Designing a nanobody against an ABM domain-containing protein

The surface covered here is a helical patch on an ABM domain-containing protein from Ligilactobacillus agilis, where hydrophobic side chains lie among charged and polar ones. The binder is a nanobody of 120 residues, numbered sequentially rather than by an antibody scheme.

Target sequence: MILQIVTNKVKAGKVAAYLEAAKLFIADQKQVPGCTAARIYGNSKQDEVVIVSSWESEAAMTSQYANEAFLKHKDFMKPYFIGNETLILREIN

Starting nanobody: DVQLVESGGGLVQPGGSLRLSCAASGDTSSIYVMGWYRQAPGKQRELVATITSSGSTAYADSVKGRFTISRDNAKNTVYLQMNSLRPEDTAVYYCNAFVREGLDSYRNYWGQGTLVTVSS

The two are predicted to dock like this:
Amino acid sequence: MILQIVTNKVKAGKVAAYLEAAKLFIADQKQVPGCTAARIYGNSKQDEVVIVSSWESEAAMTSQYANEAFLKHKDFMKPYFIGNETLILREIN
Amino acid sequence: DVQLVESGGGLVQPGGSLRLSCAASGDTSSIYVMGWYRQAPGKQRELVATITSSGSTAYADSVKGRFTISRDNAKNTVYLQMNSLRPEDTAVYYCNAFVREGLDSYRNYWGQGTLVTVSS
């Protein structure tokens, strides 16, 4: 099990617009083979939006299907987006 | 439910053009994004182009400058104009619609596909 944590920095005053586009993205990502969950978190004080996704494997997370879901939605999020940081965690059993 | 029917596929020479059509029927008022995907024999399906209900478009890098996606809202129809076709564009082309079906419920619908063959 892989946990993908993406912290997105969003332009000042654009968090609500970013969230509308990001919600459509994660709804589509949840249908990607090997995506077991996707959730979106906000901190209204810091203009950050954190997307937390879980995957069965790294192969699923980096698959063409996962990439296509992102490509389908990226241009609708891009106007509000500054940059991000990604943390990848591997479950230890 | 939404039903999607593709048309316009066929055999064309390298450098040629084709225009694909995708007609949507059923509960089309909740369609958010429509798009074209393609799958060549023995390969995974790949995204080609998308268009939103507001007319914003996006393209895969491999088709930028050659393909144009457009829509006719009155007919609930999306088009893919394919120019400067290459043998590597040979694939079955599928129409896709991303539809909101409830407050937190979304679904992808697919057509049956239309074959495009680029060969001399």
């Amino acid at each position: 099990m892989i946990l993908q944590i993406v912290t997105n920095k969003v332009k000042a005053g654009k968090v609500a617009a970013y969230l509308e586009a990001a919600k459509l993205f994660i709804a589509d990502q949840k249908q990607v083979p090997g995506c077991t969950a996707a959730r979106i978190y906000g901190n209204s004080k810091q203009d950050e939006v954190v997307i937390v996704s879980s995957w069965e494997s790294e192969a699923a997370m980096t698959s063409q299907y996962a990439n296509e879901a992102f490509l389908k939605h990226k241009d609708f999020m891009k106007p509000y987006f500054i940059g991000n940081e990604t943390l990848i965690l591997r479950e230890i059993n | 439910d939404v039903q999607l029917v593709e048309s316009g596929g066929g055999l064309v020479q390298p450098g040629g053009s084709l225009r694909l059509s995708c007609a949507a029927s059923g509960d089309t008022s909740s369609i958010y994004v429509m798009g074209w995907y393609r799958q060549a024999p023995g390969k995974q399906r790949e995204l080609v182009a998308t268009i939103t209900s507001s007319g914003s478009t996006a393209y895969a890098d491999s088709v930028k400058g050659r393909f144009t996606i457009s829509r006719d809202n009155a007919k609930n129809t999306v088009y893919l104009q394919m120019n400067s076709l290459r043998p590597e564009d040979t694939a079955v082309y599928y129409c896709n619609a991303f539809v909101r079906e409830g407050l937190d419920s979304y679904r992808n619908y697919w057509g049956q596909g239309t074959l495009v063959t680029v060969s001399s």

All structures are models, and every effect on binding is predicted by scoring them, not measured. Substitutions are always in the binder, and each design is built from and compared with the best design so far. The starting nanobody has no reliable placement on the target.

The first design changes Y to H at position 32 in CDR1 and T to V at position 50 in CDR2. Computed binding goes up. The nanobody now settles with H32 against target L24 and V50 against target F76. Valine replaces threonine's hydroxyl with a methyl, which may suit an aromatic neighbor, though either substitution could be responsible. Both are carried forward.

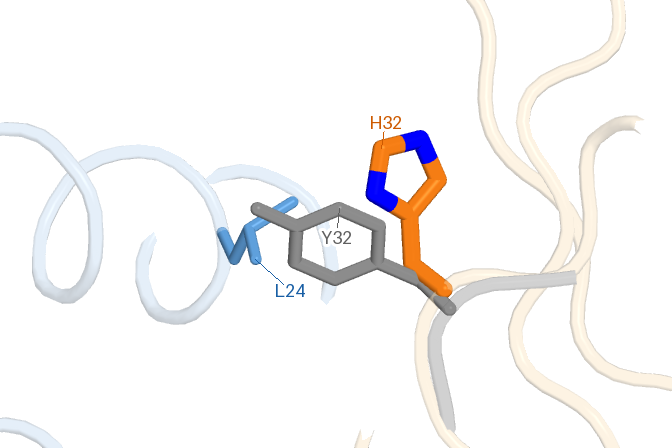
Y to H at binder position 32 near target L24, with the old side chain gray, the new one orange and target residues blue. Throughout, dashed lines are the polar contacts of just the one model drawn; the text counts only contacts that most of the models share.

Changing T to L at position 57 and A to K at position 58, both in CDR2, is predicted to be harmful. T57 only grazed target F76, while A58 rested against target D75 and F76. The model now cannot place the binder reliably, perhaps because lysine is too long for alanine's space. Neither is kept.

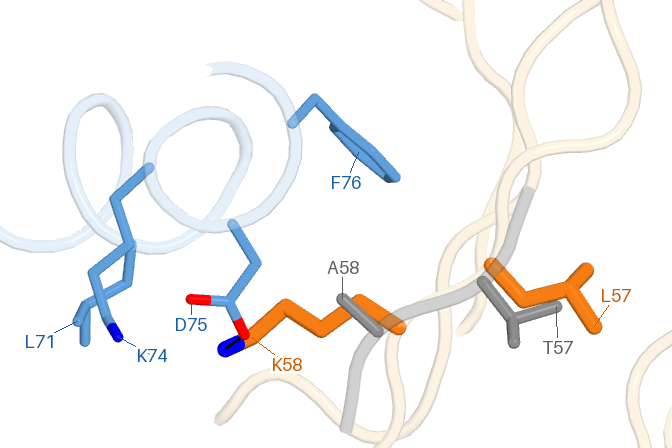
Substitutions T57L and A58K with target L71, K74, D75 and F76.

In CDR3, N to K at position 96 with Y to L at position 106 is inferior by the score. N96 hydrogen-bonded to target K72, and Y106 lay against target L24 and A27, with a backbone hydrogen bond to Q31. The binder shifts, so that K96 forms a salt bridge with target D75 and L106 meets target L71 and K74. These contacts apparently fail to repay those lost, and the pair is dropped.

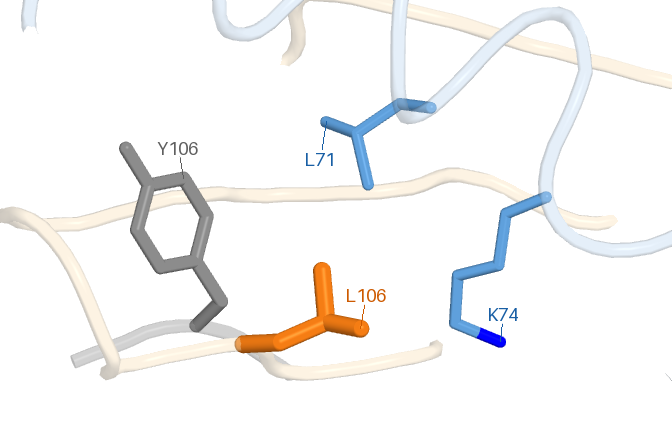
Y106L with target L71 and K74, the old binder laid onto the new pose.

Also in CDR3, F to M at position 98 with R to P at position 107 is predicted to be harmless, scoring about the same. F98 touched target L24, A27, D28 and H73, and R107 brushed target Q31. In a different pose, M98 meets target L71 and P107 has no lasting partner. This looks like a comparable alternative fit, and it is not adopted.

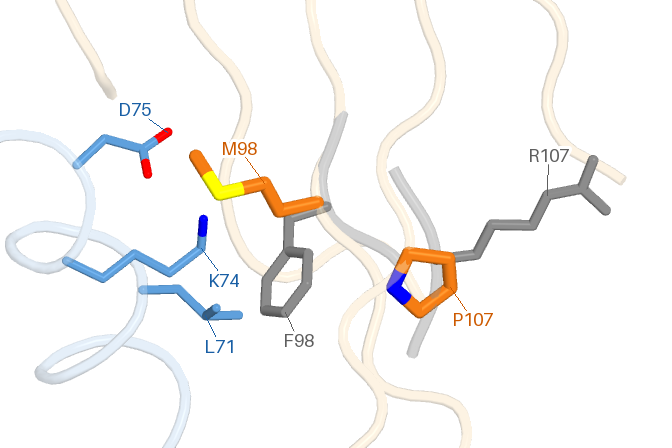
F98M and R107P with target L71, K74 and D75, the old binder laid onto the new pose.

With Y to L at position 106 alone, computed binding goes down sharply. No dependable pose remains, which suggests that leucine cannot replace the broad ring against target L24 and A27. Tyrosine stays.

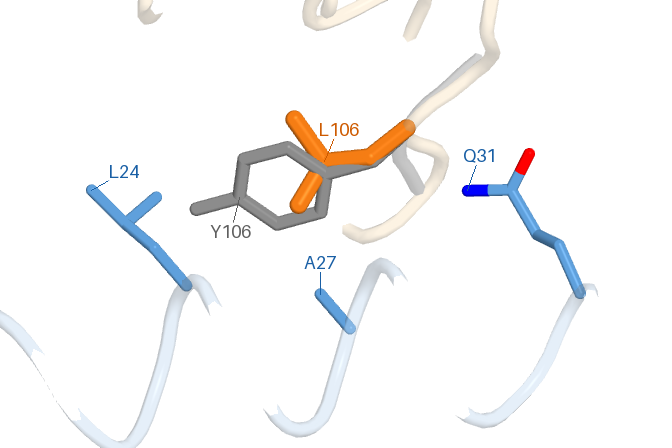
Y106L with target L24, A27 and Q31.

S to W at position 56 in CDR2, together with F to Y at position 98, is inferior by the score. W56 adds target D75 to serine's contact with F76, and Y98 hydrogen-bonds to the backbone of target L24 and D28. Other contacts rearrange: binder V33 and R45 gain partners, but V50 leaves target F76 and A58 leaves target D75. New bonds need not improve an interface, and both substitutions are discarded.

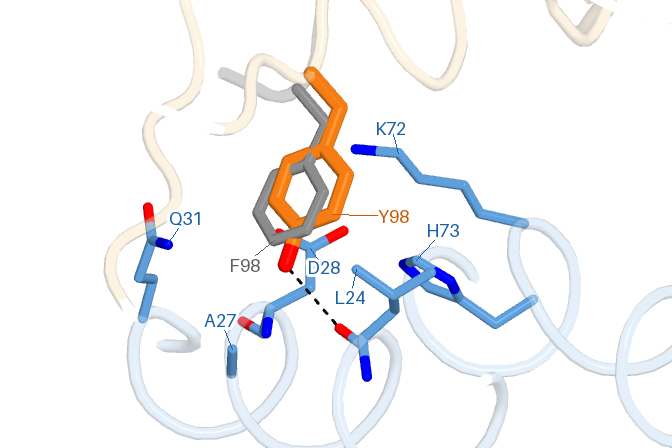
F98Y with target L24, A27, D28, Q31, K72 and H73.

Pairing V to E at position 33 in CDR1 with F to Y at position 98 is predicted to be very harmful. V33 lay against target K72. Glutamate might seem a natural partner for lysine, but burying a charge is costly, and the binder's placement becomes uncertain. The pair is rejected without either being singled out.

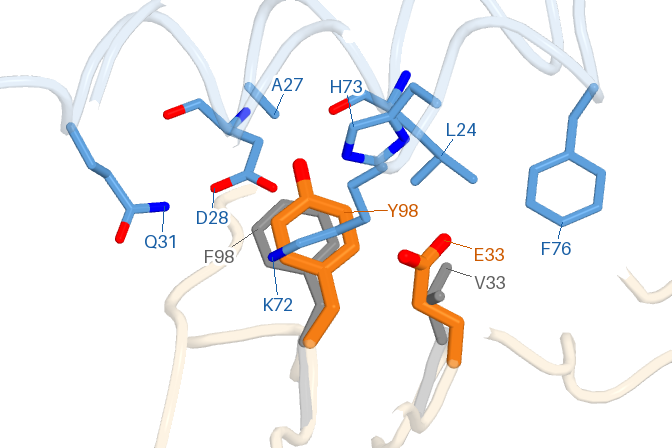
V33E and F98Y with target L24, A27, D28, Q31, K72, H73 and F76, the variant laid onto the earlier pose.

Y to N at position 59 in CDR2, again with F to Y at position 98, is far inferior by the score. The model finds no convincing pose. Y59 only skimmed target D75, so its contacts explain little, and the added hydroxyl at 98 may contribute. Neither is retained.

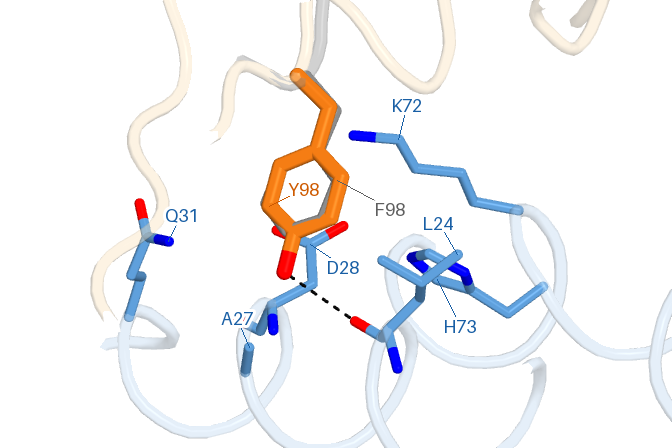
F98Y with target L24, A27, D28, Q31, K72 and H73.

A to V at position 58 and N to Y at position 108 in CDR3 send computed binding far down. N108 hydrogen-bonded to both target D28 and K72, a job suited to an amide that can donate and accept. Tyrosine may break that link, or valine may crowd target D75 and F76. The pose becomes unreliable, and the pair is dropped.

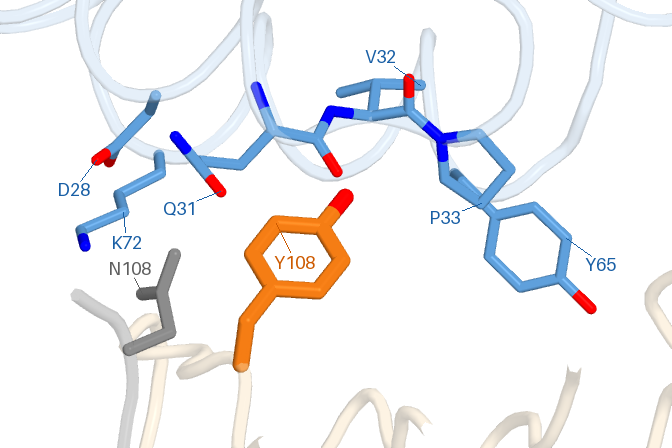
N108Y with target D28, Q31, V32, P33, Y65 and K72.

S to G at position 30 in CDR1 with T to L at position 52 in CDR2 is predicted to be helpful. Position 30 has no persistent target contact either way. L52 meets target F76 as threonine did, plausibly with more hydrophobic surface, although glycine could also help by relaxing its loop. Binder L47 loses target K72, and F98 and Y106 lose target L24, yet this becomes the best design so far.

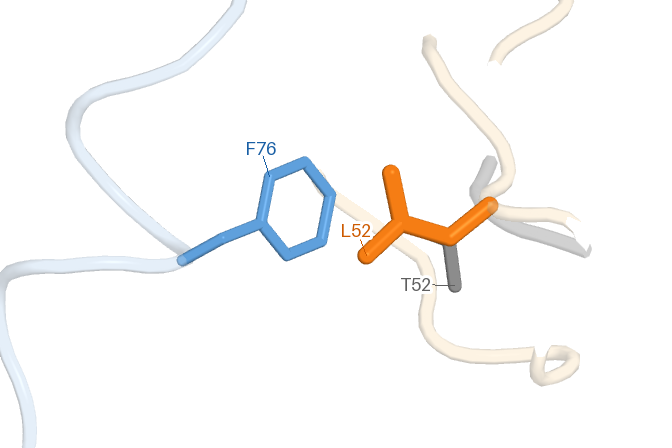
T52L with target F76.

For L to H at position 52, computed binding goes down. Histidine still reaches target F76, and binder F98 and Y106 regain target L24, but binder A58 loses F76 and Q44 loses its hydrogen bond to target Q64. The polar ring seems a poorer partner for phenylalanine, so leucine stays.

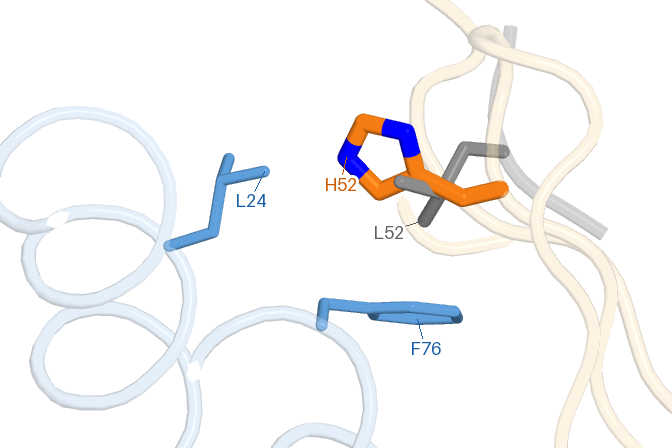
L52H with target L24 and F76.

H to M at position 32 with V to T at position 50 is far inferior by the score. The two positions still touch target L24 and F76 respectively, while binder Y106 loses its backbone hydrogen bond with target Q31. Restoring a hydroxyl beside F76 may be costly, but methionine's share is unknown. Both are set aside.

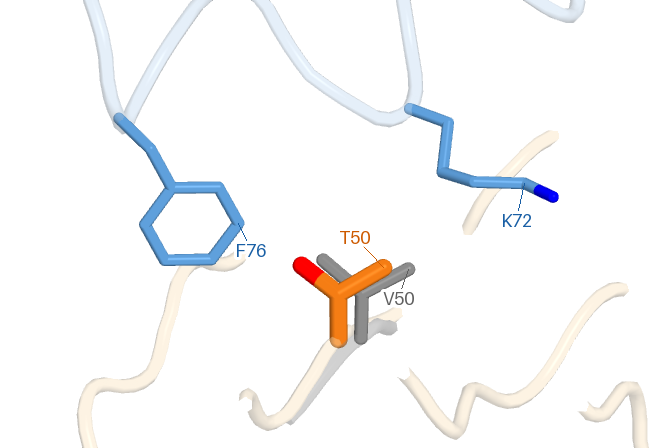
V50T with target K72 and F76.

L to A at position 52 is predicted to be strongly harmful. Alanine still touches target F76, and binder V33 now does too, while A58 loses it. A lone methyl probably covers too little of the ring, so leucine is retained.

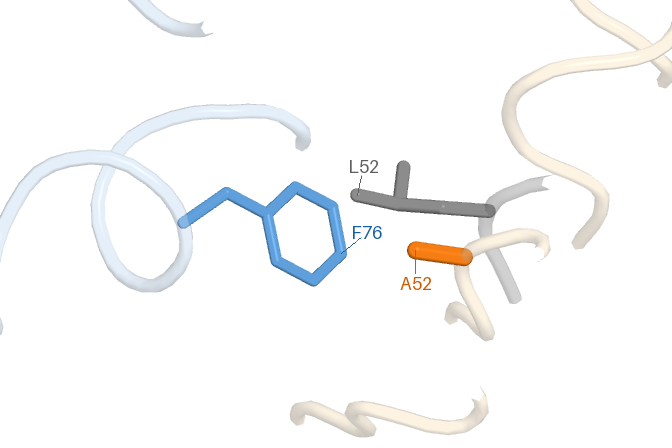
L52A with target F76.

Computed binding goes down steeply with N to Y at position 96. Asparagine hydrogen-bonded to target K72, whereas tyrosine leaves the binder without a trustworthy pose. Its hydroxyl can also bond, but is probably held too far out. N96 remains.

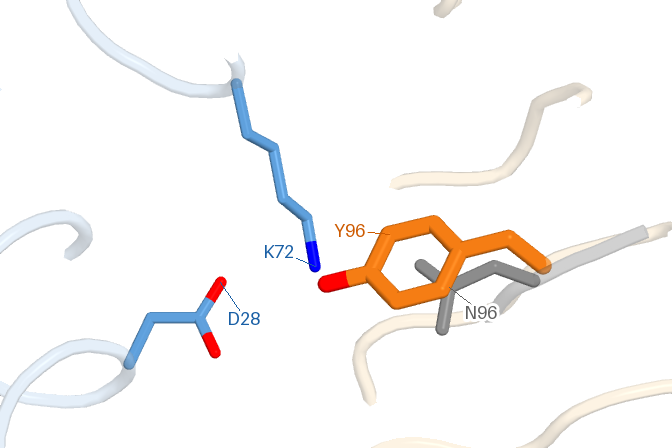
N96Y with target D28 and K72, the variant laid onto the earlier pose.

Combining L to F at position 52 with F to Y at position 98 is far inferior by the score. L52 lay against target F76, and F98 against target A27, D28 and H73. Both side chains grow and the placement turns uncertain, so crowding at either site is plausible. Neither is kept.

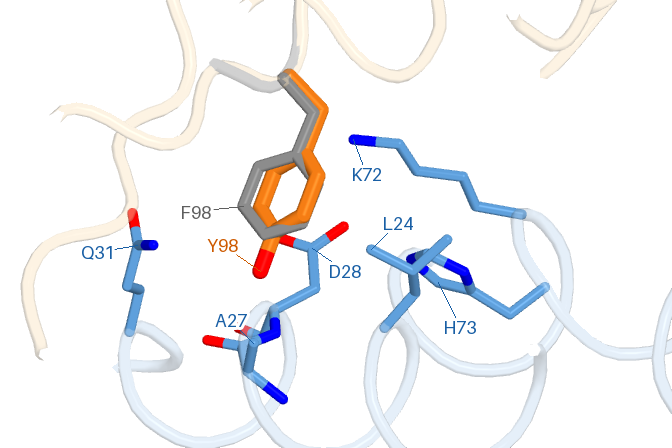
F98Y with target L24, A27, D28, Q31, K72 and H73, the variant laid onto the earlier pose.

A to S at position 58 with F to I at position 98 is predicted to be very harmful. Serine adds polarity beside target D75 and F76, and isoleucine removes the flat ring from target A27, D28 and H73. Either could explain why no firm pose emerges, and both are discarded.

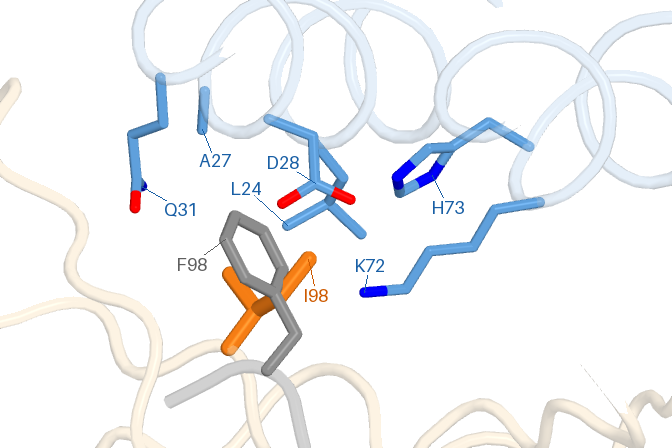
F98I with target L24, A27, D28, Q31, K72 and H73.

H to L at position 32 is superior by the score. Leucine touches target L24 as histidine did, and a fully hydrophobic partner probably suits it better. Binder Y106 loses its backbone hydrogen bond with target Q31, so that bond appears dispensable. This is now the best design so far.

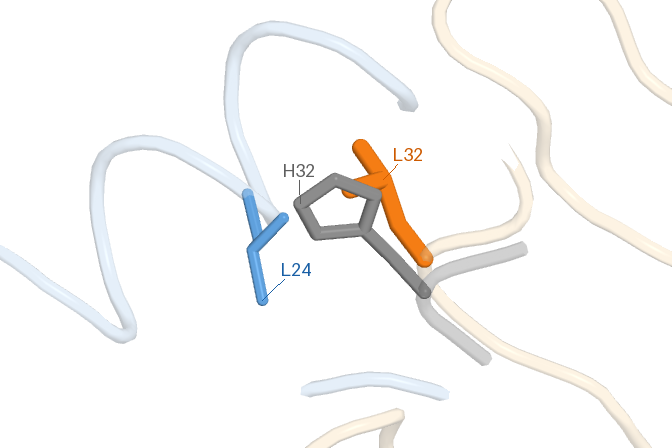
H32L with target L24.

N to F at position 96 drives computed binding far down. Phenylalanine cannot form asparagine's hydrogen bond to target K72, and the model no longer settles on a pose. As with tyrosine, a large ring seems unsuited here, and asparagine stays.

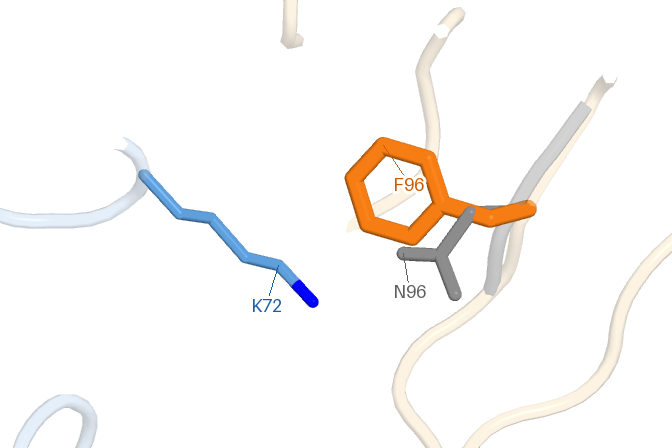
N96F with target K72, the variant laid onto the earlier pose.

L to I at position 52 with D to Y at position 104 in CDR3 is far inferior by the score. No reliable placement results. Isoleucine branches nearer the backbone and may fit target F76 poorly. D104 had no stable target contact, so the contacts cannot explain its part. The pair is dropped.

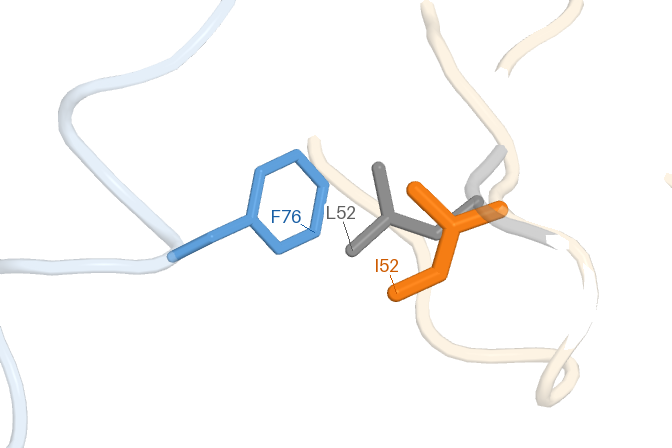
L52I with target F76, the variant laid onto the earlier pose.

The best design overall carries S to G at position 30, Y to L at 32, T to V at 50 and T to L at 52. It is far superior to the start by the score, and its interface is predicted with confidence.

Final nanobody: DVQLVESGGGLVQPGGSLRLSCAASGDTSGILVMGWYRQAPGKQRELVAVILSSGSTAYADSVKGRFTISRDNAKNTVYLQMNSLRPEDTAVYYCNAFVREGLDSYRNYWGQGTLVTVSS

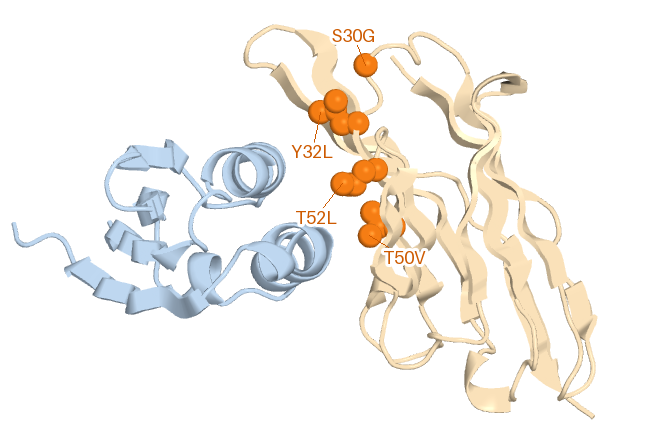
The final complex, with the target pale blue, the binder pale orange and side chains that differ from the start as orange spheres.

The predictions favor a binder that covers two hydrophobic residues of this target. Target F76 is surrounded by binder V50, L52, S56 and A58, with leucine preferred to histidine or alanine at 52. Target L24 is met by position 32, where leucine is preferred to histidine. Binder F98 and Y106 lie against target A27, and the evidence for keeping a ring is clearest at 106.

Among the polar contacts, the predictions favor compact amides: binder N96 hydrogen-bonds to target K72, and N108 to both K72 and D28. Binder V33 also rests against K72. The framework contributes as well, with Q44 hydrogen-bonding to target Q64, R45 forming a salt bridge with target E68, and Y37 lying against E68, although these positions are never varied.

The clearest things to avoid, by the predictions, are aromatic rings at 96, a small or polar residue at 52, and leucine at 106. Replacing A58 or N108, or putting tyrosine at 98, also looks unfavorable, but those substitutions appear only alongside others, so their individual costs remain uncertain.